# Engineering a nanobody against Cgi121

The target was the KEOPS complex subunit Cgi121 from unclassified Euryarchaeota.

Target sequence: MEDQAAVKSHHIKAWRISIRKGEARRVMSEVVAKAAEDGAQVLVLRSDMVFGLDHLRAAYCHARDAIEGGRGASNSISMETLLYASGERQLGAAIKKMTVDDSTQEMVVAWLGESGLEPALGWTALSDSDPGPDVESLKKFGISEQELRTVAPGREAELILEKVAAVDVLKK

Starting nanobody, numbered sequentially along the chain: EVQLVESGGGQVETGGSLRLSCQASGSVSEIYEMAWFRQRPGKEREFVATIALEFGIATYGSSVKGRFTISRDNAKSTVYLQMNSLKPEDTAVYYCYAKTDDSESWGQGTQVTVSS

In silico complex, binder last:
């Protein structure tokens, strides 16, 4: 129990970041450049497509296992994590679903290593105590009304973890 | 369809540098990842470096990390491999690779020869 939580927490640090319209790609480029300087891997996502640390941890664990097992769709741990986080079958679709664009005003930066990245003032760390996912965001992610009815109130986040796990079945 | 054309290969002395280029054409907007692989004499093709085109995130094989740098110019649909501190064991045919959801494409390869 402690070992699993400690390993998952050790591998993922993530922050929500407020972004002015038109600035998201520039900020993403700055974060990626910093990660490259540190030899670290990073993932930059739309905030409304990230449903907590457990979402990111599950995606990372599946991605790591896929790459270590020679089954990865990508040679990049960051891109493989993005694939699982998206719940999509193919990486191109995953990128379109999860990446920032000019209209993005809030994004998530997930740091996949022991980097010296120092969050700027105003960055808000994701926490295990964060509230559960918003239903409208779940629908944008691709959770149907019918699927929502299959879980008890307050357990909607389990549907995201099921979508993450299902990528293994859907991948070519 | 995606077509890939490599250039920049050649012969260089140990410790030297080369820069490979790979230009993509065709359905380039569908490409999400481009990479370099190499085949050393008598060996299987091996991963060298990859770059996610949308994000610019690069990943390297352990034997080249710190010496090789992959980069992209999305406006020209081109990726580059800057190879520094070359060693004789880097002698290989270097292949460009591009991936879309529906296909994988390979270039014809460019020879790199590193002499003692």
């Amino acid at each position: 129990m402690e070992d699993q939580a400690a390993v998952k927490s050790h591998h993922i640090k993530a922050w929500r970041i407020s972004i002015r319209k038109g600035e998201a790609r520039r900020v993403m480029s700055e974060v990626v450049a910093k990660a490259a300087e540190d030899g670290a891997q990073v993932l930059v996502l739309r905030s409304d497509m990230v449903f907590g640390l457990d979402h990111l941890r599950a995606a990372y664990c599946h991605a790591r296992d896929a790459i270590e097992g020679g089954r990865g769709a990508s040679n990049s741990i960051s891109m493989e994590t993005l694939l699982y986080a998206s719940g999509e079958r193919q990486l191109g679709a995953a990128i379109k679903k999860m990446t920032v664009d000019d209209s993005t005003q809030e994004m998530v930066v997930a740091w996949l290593g022991e980097s010296g990245l120092e969050p700027a003032l105003g960055w808000t760390a994701l926490s295990d105590s964060d509230p559960g996912p918003d239903v409208e965001s779940l629908k944008k992610f691709g959770i149907s009304e019918q699927e929502l009815r299959t879980v008890a109130p307050g357990r909607e986040a389990e549907l995201i973890l099921e979508k993450v796990a299902a990528v293994d079945v859907l991948k070519k | 369809e995606v077509q890939l054309v490599e250039s920049g290969g050649g012969q260089v002395e140990t410790g030297g540098s080369l820069r490979l280029s790979c230009q993509a054409s065709g359905s380039v907007s569908e490409i999400y990842e481009m990479a370099w692989f190499r085949q050393r004499p008598g060996k299987e093709r091996e991963f060298v470096a990859t770059i996610a085109l949308e994000f610019g995130i690069a990943t390297y094989g352990s034997s080249v990390k710190g010496r090789f740098t992959i980069s992209r110019d999305n406006a020209k649909s081109t990726v580059y491999l800057q190879m520094n501190s070359l060693k004789p064991e880097d002698t290989a045919v270097y292949y460009c690779y591009a991936k879309t959801d529906d296909s994988e494409s390979w270039g014809q390869g460019t020879q790199v020869t590193v002499s003692s």

All structures and binding effects described here came from computer models, and none was measured.

## CDR3 and CDR2 at the target surface

The first mutant carried D102→E in CDR3, where the aspartate only grazed the target's Q90. The edit seemed not to matter for predicted binding, and the starting design remained the parent. Glutamate grazed Q90 in the same way, suggesting that an extra methylene brought the charge no closer to a useful partner.

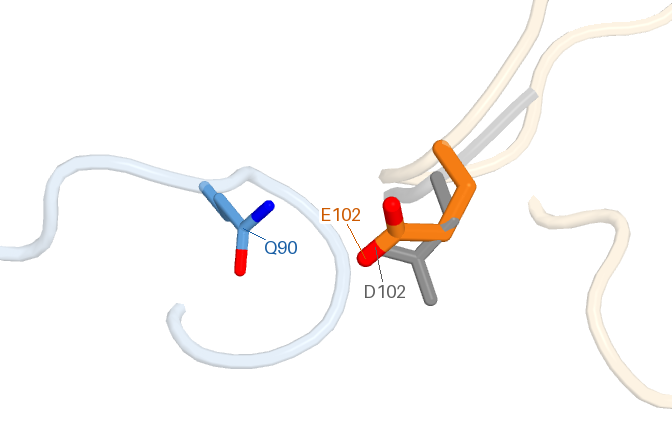
The binder's D102→E edit is shown beside target Q90, with the old side chain in gray, the new one in orange and the target in blue. The close-ups each come from a single predicted structure, whose polar contacts are dashed; the discussion ignores those that don't recur across predictions.

The next mutant combined E33→L + A52→D + I57→V. In the parent, E33 of CDR1 hydrogen-bonded to target S74, while in CDR2, A52 rested against target M79 and I57 against target V32 and S78. The combination likely disfavored complex formation strongly and was dropped. The model could not place this mutant with confidence, so its contacts were unknown. Removing a hydrogen bond, putting a charge beside methionine and shortening a hydrophobic side chain were all plausible costs, but none was isolated.

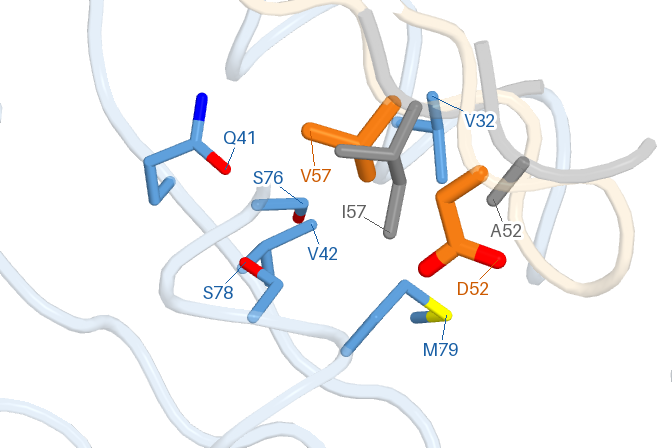
The binder's I57→V and A52→D edits are laid onto the parent's pose among target V32, Q41, V42, S76, S78 and M79.

A52→G + F55→L + T59→S lay entirely in CDR2. A52 had touched target M79, F55 had nestled among target M28, M79, L82, I95 and T99, and T59 had brushed target Q41, N75 and S76. This mutant was expected to bind much more weakly than the parent and was set aside. No reliable binding geometry emerged. All three edits removed carbon from the interface, so poorer filling of a largely hydrophobic surface was a possible cause, as was added flexibility from glycine.

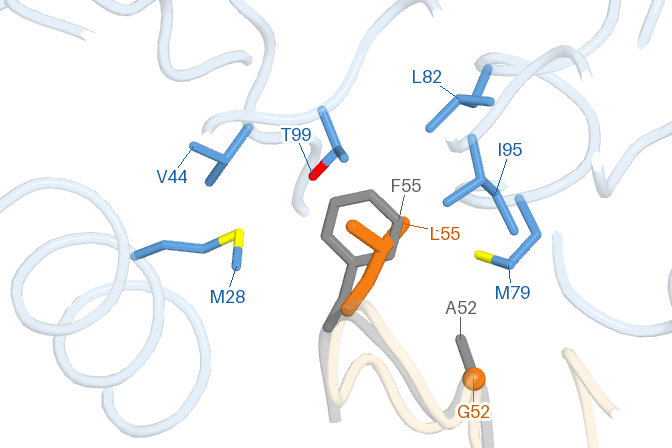
The binder's F55→L and A52→G edits are shown with target M28, V44, M79, L82, I95 and T99.

## Around the target's Q90 and L91

Y32→L changed a CDR1 tyrosine that lay against L91, G92 and I95 on a target helix. Compared with the parent, it produced tighter predicted binding, and the mutant became the new parent. Leucine kept the contacts with L91 and G92 but no longer reached I95.

Elsewhere, the binder's E33 and K65 gained hydrogen bonds to the target backbone at N75 and G39, respectively, and its T50 met target S76. Hydrogen bonds from binder K99 to the backbone of target A73, and from the backbone of binder D101 to target Q90, disappeared. Such scattered changes suggested that the smaller side chain let the whole nanobody settle differently.

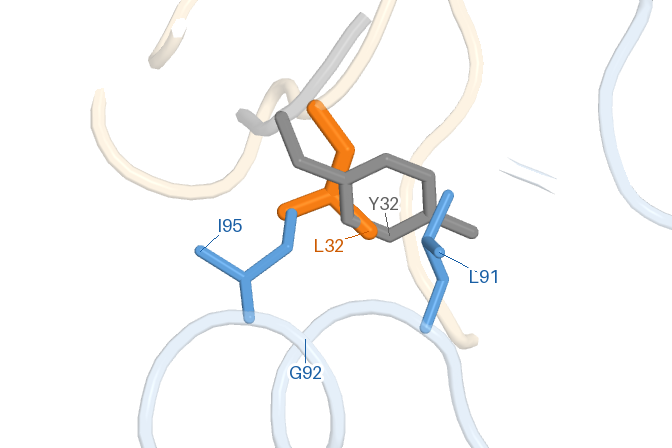
The binder's Y32→L edit is shown against target L91, G92 and I95.

D101→Q altered a CDR3 aspartate that leaned on target Q90 and hydrogen-bonded to the backbone of target L91 and G92. The edit seemed to hurt predicted binding severely, so aspartate stayed. Glutamine still touched Q90 but made neither hydrogen bond. Backbone NH groups at the start of a helix are good partners for a short, negatively charged side chain, and the longer, neutral glutamine probably could not cap them.

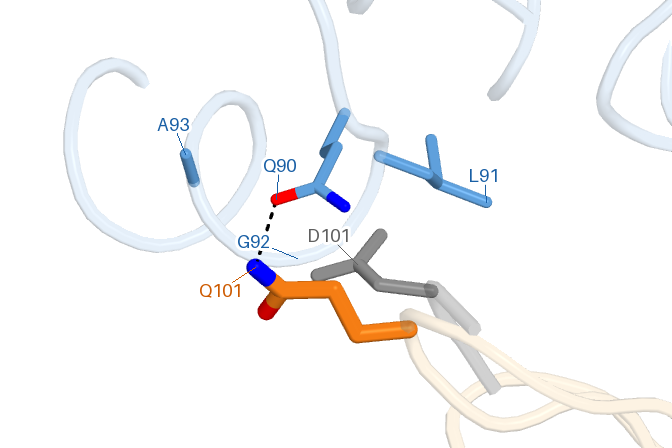
The binder's D101→Q edit is shown with target Q90, L91, G92 and A93.

In L32→I + Y97→A + D102→S, the leucine being replaced had contacted target L91 and G92, while Y97 and D102 of CDR3 had lightly touched target N75 and Q90, respectively. Together the edits likely disfavored complex formation, and none was kept. I32 reached only target L91, and A97 and S102 made no lasting contact.

Binder E33 lost its contact with target S74 and its hydrogen bonds to N75. These losses may have outweighed a new contact between binder T59 and target S76 and the return of the K99 and D101 hydrogen bonds lost with Y32→L. The cost could not be assigned to one edit.

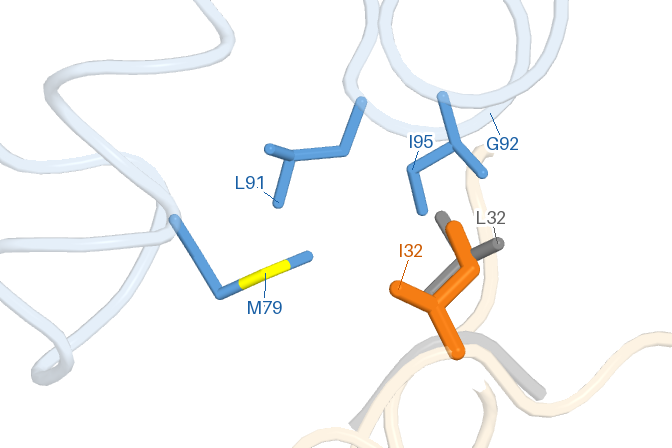
The binder's L32→I edit is shown with target M79, L91, G92 and I95.

D102→L put a hydrocarbon side chain in place of the aspartate that skimmed target Q90. The mutant was expected to bind on par with the parent, which was retained. Leucine also just skimmed Q90, so this position probably lay too far toward the rim for its charge to count.

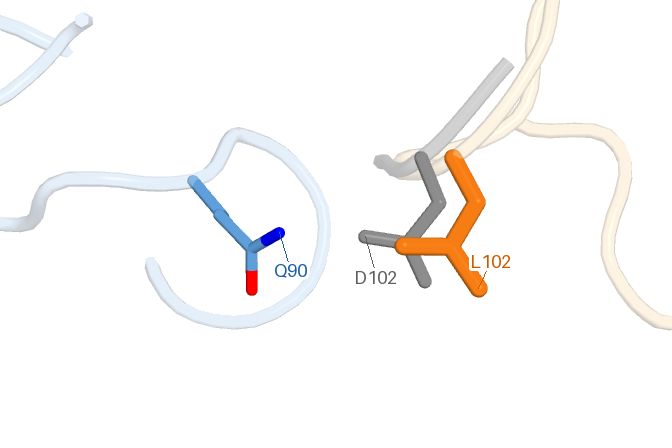
The binder's D102→L edit is shown beside target Q90.

## CDR2 along the target's strand

A58→T changed a CDR2 residue whose backbone hydrogen-bonded to Q41, on a strand of the target. Relative to the parent, the edit gave tighter computed binding and was carried forward. Threonine preserved the backbone bond and added no clear contact, so the contacts did not explain the gain.

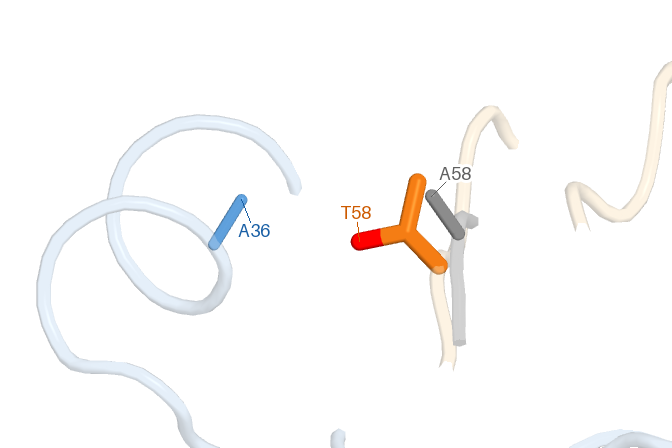
The binder's A58→T edit is shown near target A36.

T58→W then replaced that threonine, whose backbone also bonded to target Q41. This seemed to hurt predicted binding greatly, and threonine was retained. The model found no convincing placement for the mutant. Since both alanine and threonine had been accommodated, the large indole ring probably lacked room.

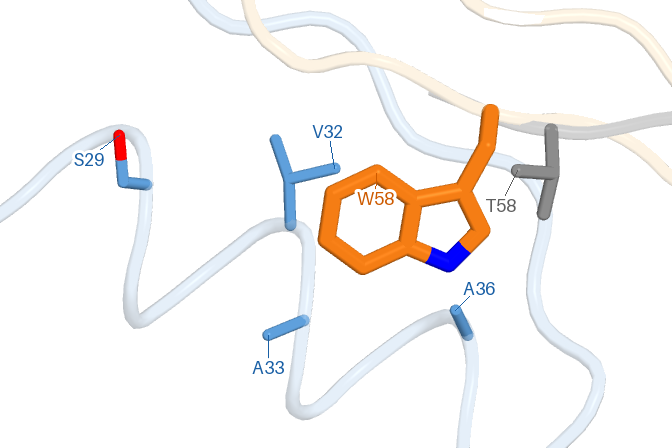
The binder's T58→W edit is shown with target S29, V32, A33 and A36.

L32→F + I57→Y + K99→S changed all three CDRs. In the parent, L32 touched target L91 and G92, I57 touched target V32 and S78, and K99 lay against target A73. The combination likely favored complex formation, and this mutant became the parent.

Y57 kept the contacts of isoleucine, extended to target M28, V42, L43 and M79, and hydrogen-bonded to the backbone of target V44. F32 reached target I95 as well as L91 and G92, whereas S99 had no persistent partner. The binder's E33 and F37 came to rest against target N75, and its F55 lost contact with target L82. Tyrosine appeared well suited to its site, offering a ring to hydrophobic side chains and a hydroxyl to the strand backbone, although no mutant separated its effect from those of the other two edits.

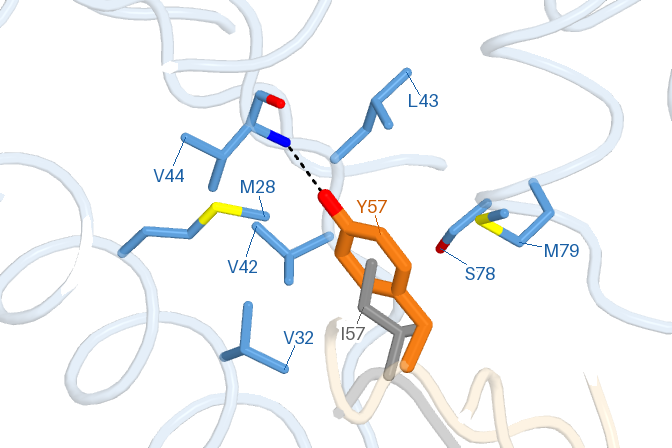
The binder's I57→Y edit is shown among target M28, V32, V42, L43, V44, S78 and M79.

## CDR3 beside the target's loops

D102→N exchanged the aspartate at the fringe of target Q90 for its neutral amide. The mutant was predicted to bind about as well as the parent and was not adopted. Asparagine made the same glancing contact, again suggesting that the negative charge contributed little here.

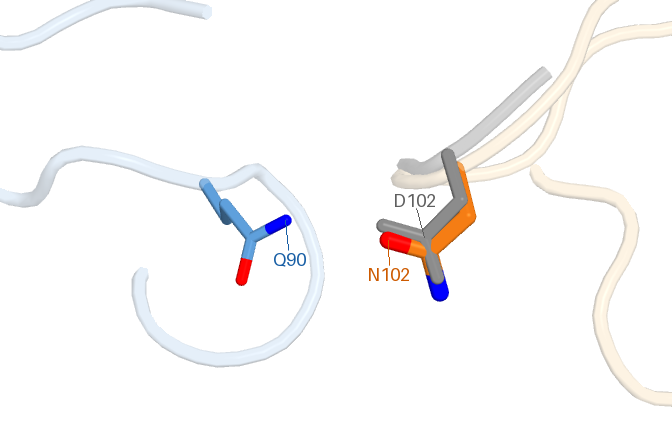
The binder's D102→N edit is shown beside target Q90.

Y97→R replaced a tyrosine that only brushed target N75. Compared with the parent, it produced looser modelled binding, so tyrosine stayed. Arginine formed a hydrogen bond to N75, but binder E33 lost one to the same residue, and binder F32 lost contact with target G92 and I95. The new bond apparently came at the expense of interactions already in place.

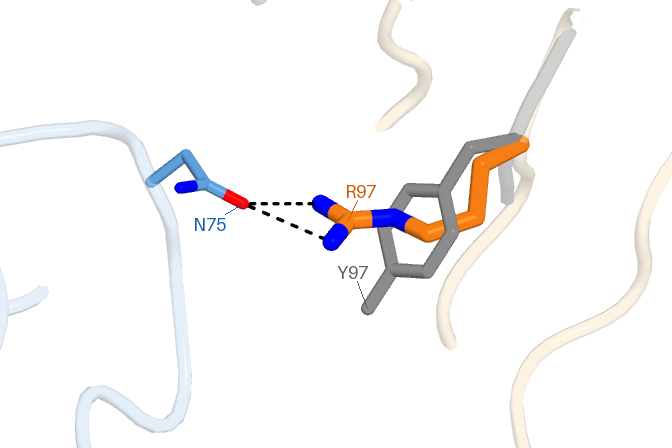
The binder's Y97→R edit is shown beside target N75.

## CDR2 around the target's M79

F55→W enlarged the aromatic ring that sat among target M28, M79, I95 and T99. The edit seemed to make no real difference to predicted binding, and phenylalanine was kept. Tryptophan held the first three contacts but not T99, and the salt bridge between binder E54 and target R25 was lost. The patch apparently accepted a larger ring, with any benefit perhaps offset by those losses.

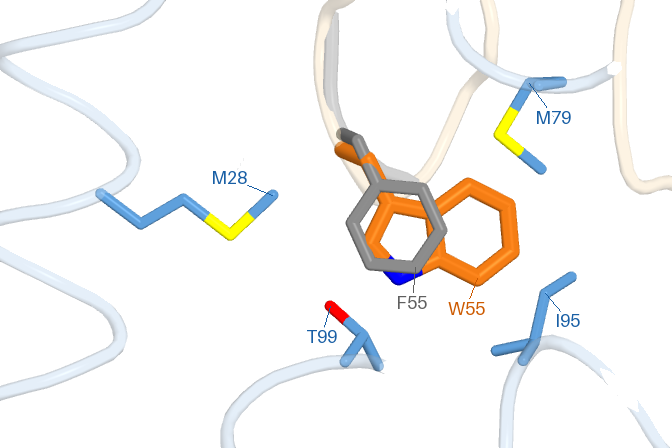
The binder's F55→W edit is shown among target M28, M79, I95 and T99.

A52→I extended the small side chain that touched target M79. It likely left complex formation unaffected, and the parent stood. Isoleucine reached both S76 and M79 of the target, while binder F32 gained target M79 and binder T59 gained target I77. In exchange, the binder's F32, E33 and F37 lost packing against target G92, S74 and N75, respectively. The gains and losses may have roughly cancelled.

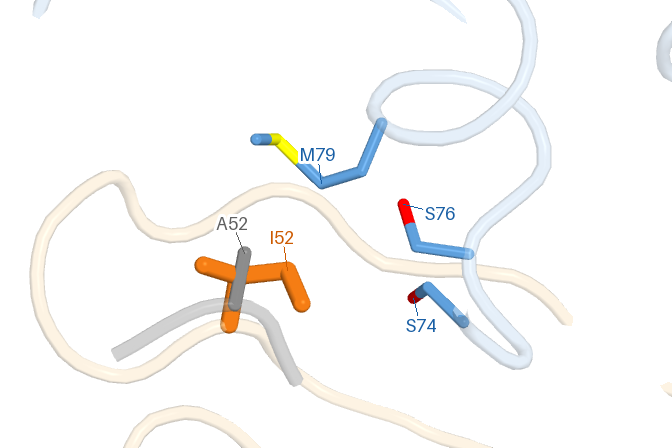
The binder's A52→I edit is shown with target S74, S76 and M79.

A52→Y placed an aromatic ring where the same alanine met target M79. This mutant was expected to bind far more weakly than the parent and was discarded. Like isoleucine, tyrosine touched target S76 and M79, but binder E33 now lost its hydrogen bonds to target S74 and the N75 backbone, along with its packing on S74.

A new salt bridge from binder E30 to target K96 did not compensate, nor did contacts from binder E54 and F55 to target I95 and L82, respectively. The ring probably exceeded the available space and disturbed the neighboring polar contacts.

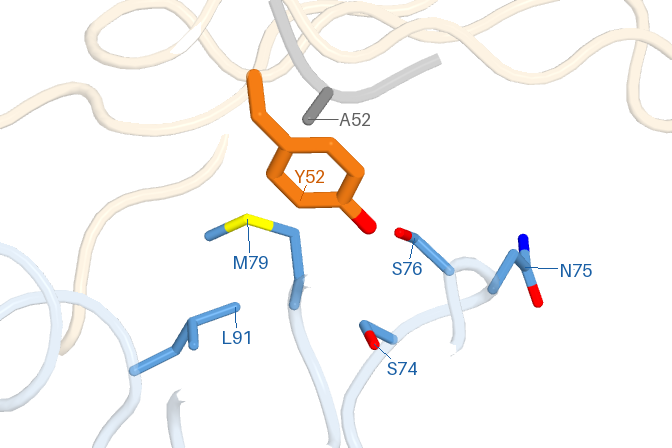
The binder's A52→Y edit is shown with target S74, N75, S76, M79 and L91.

## What the Cgi121 surface wants from a binder

The best design carried Y32→F + I57→Y + A58→T + K99→S relative to the start. It was predicted to bind far better than the starting nanobody, and its interface was modelled with confidence.

Final sequence: EVQLVESGGGQVETGGSLRLSCQASGSVSEIFEMAWFRQRPGKEREFVATIALEFGYTTYGSSVKGRFTISRDNAKSTVYLQMNSLKPEDTAVYYCYASTDDSESWGQGTQVTVSS

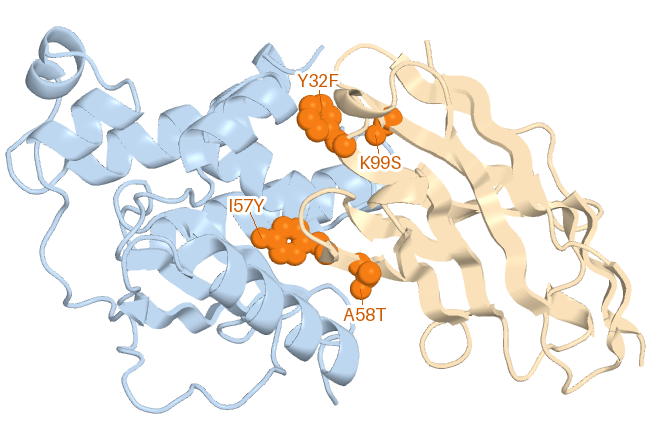
The whole final complex is shown with the target in pale blue, the binder in pale orange and the side chains that differ from the start as orange spheres.

The predictions favored aromatic side chains over the target's hydrophobic surface around M28, M79 and I95. Phenylalanine or tryptophan served at binder position 55. Tyrosine at 57, which also reached the target's strand backbone, and phenylalanine at 32 were favored as part of a joint change, and leucine at 32 had by itself outperformed tyrosine. At 58, threonine was preferred to alanine.

The predictions also favored keeping two acidic binder residues: D101 against the backbone of target L91 and G92, and, on less direct evidence, E33 against target S74 and N75. Binder position 52 accepted alanine or isoleucine, and position 102 was indifferent to every single edit tried. The changes to avoid, by these models, were large rings at 52 or 58, glutamine at 101, arginine at 97, and combinations that trimmed the hydrophobic contacts of CDR2.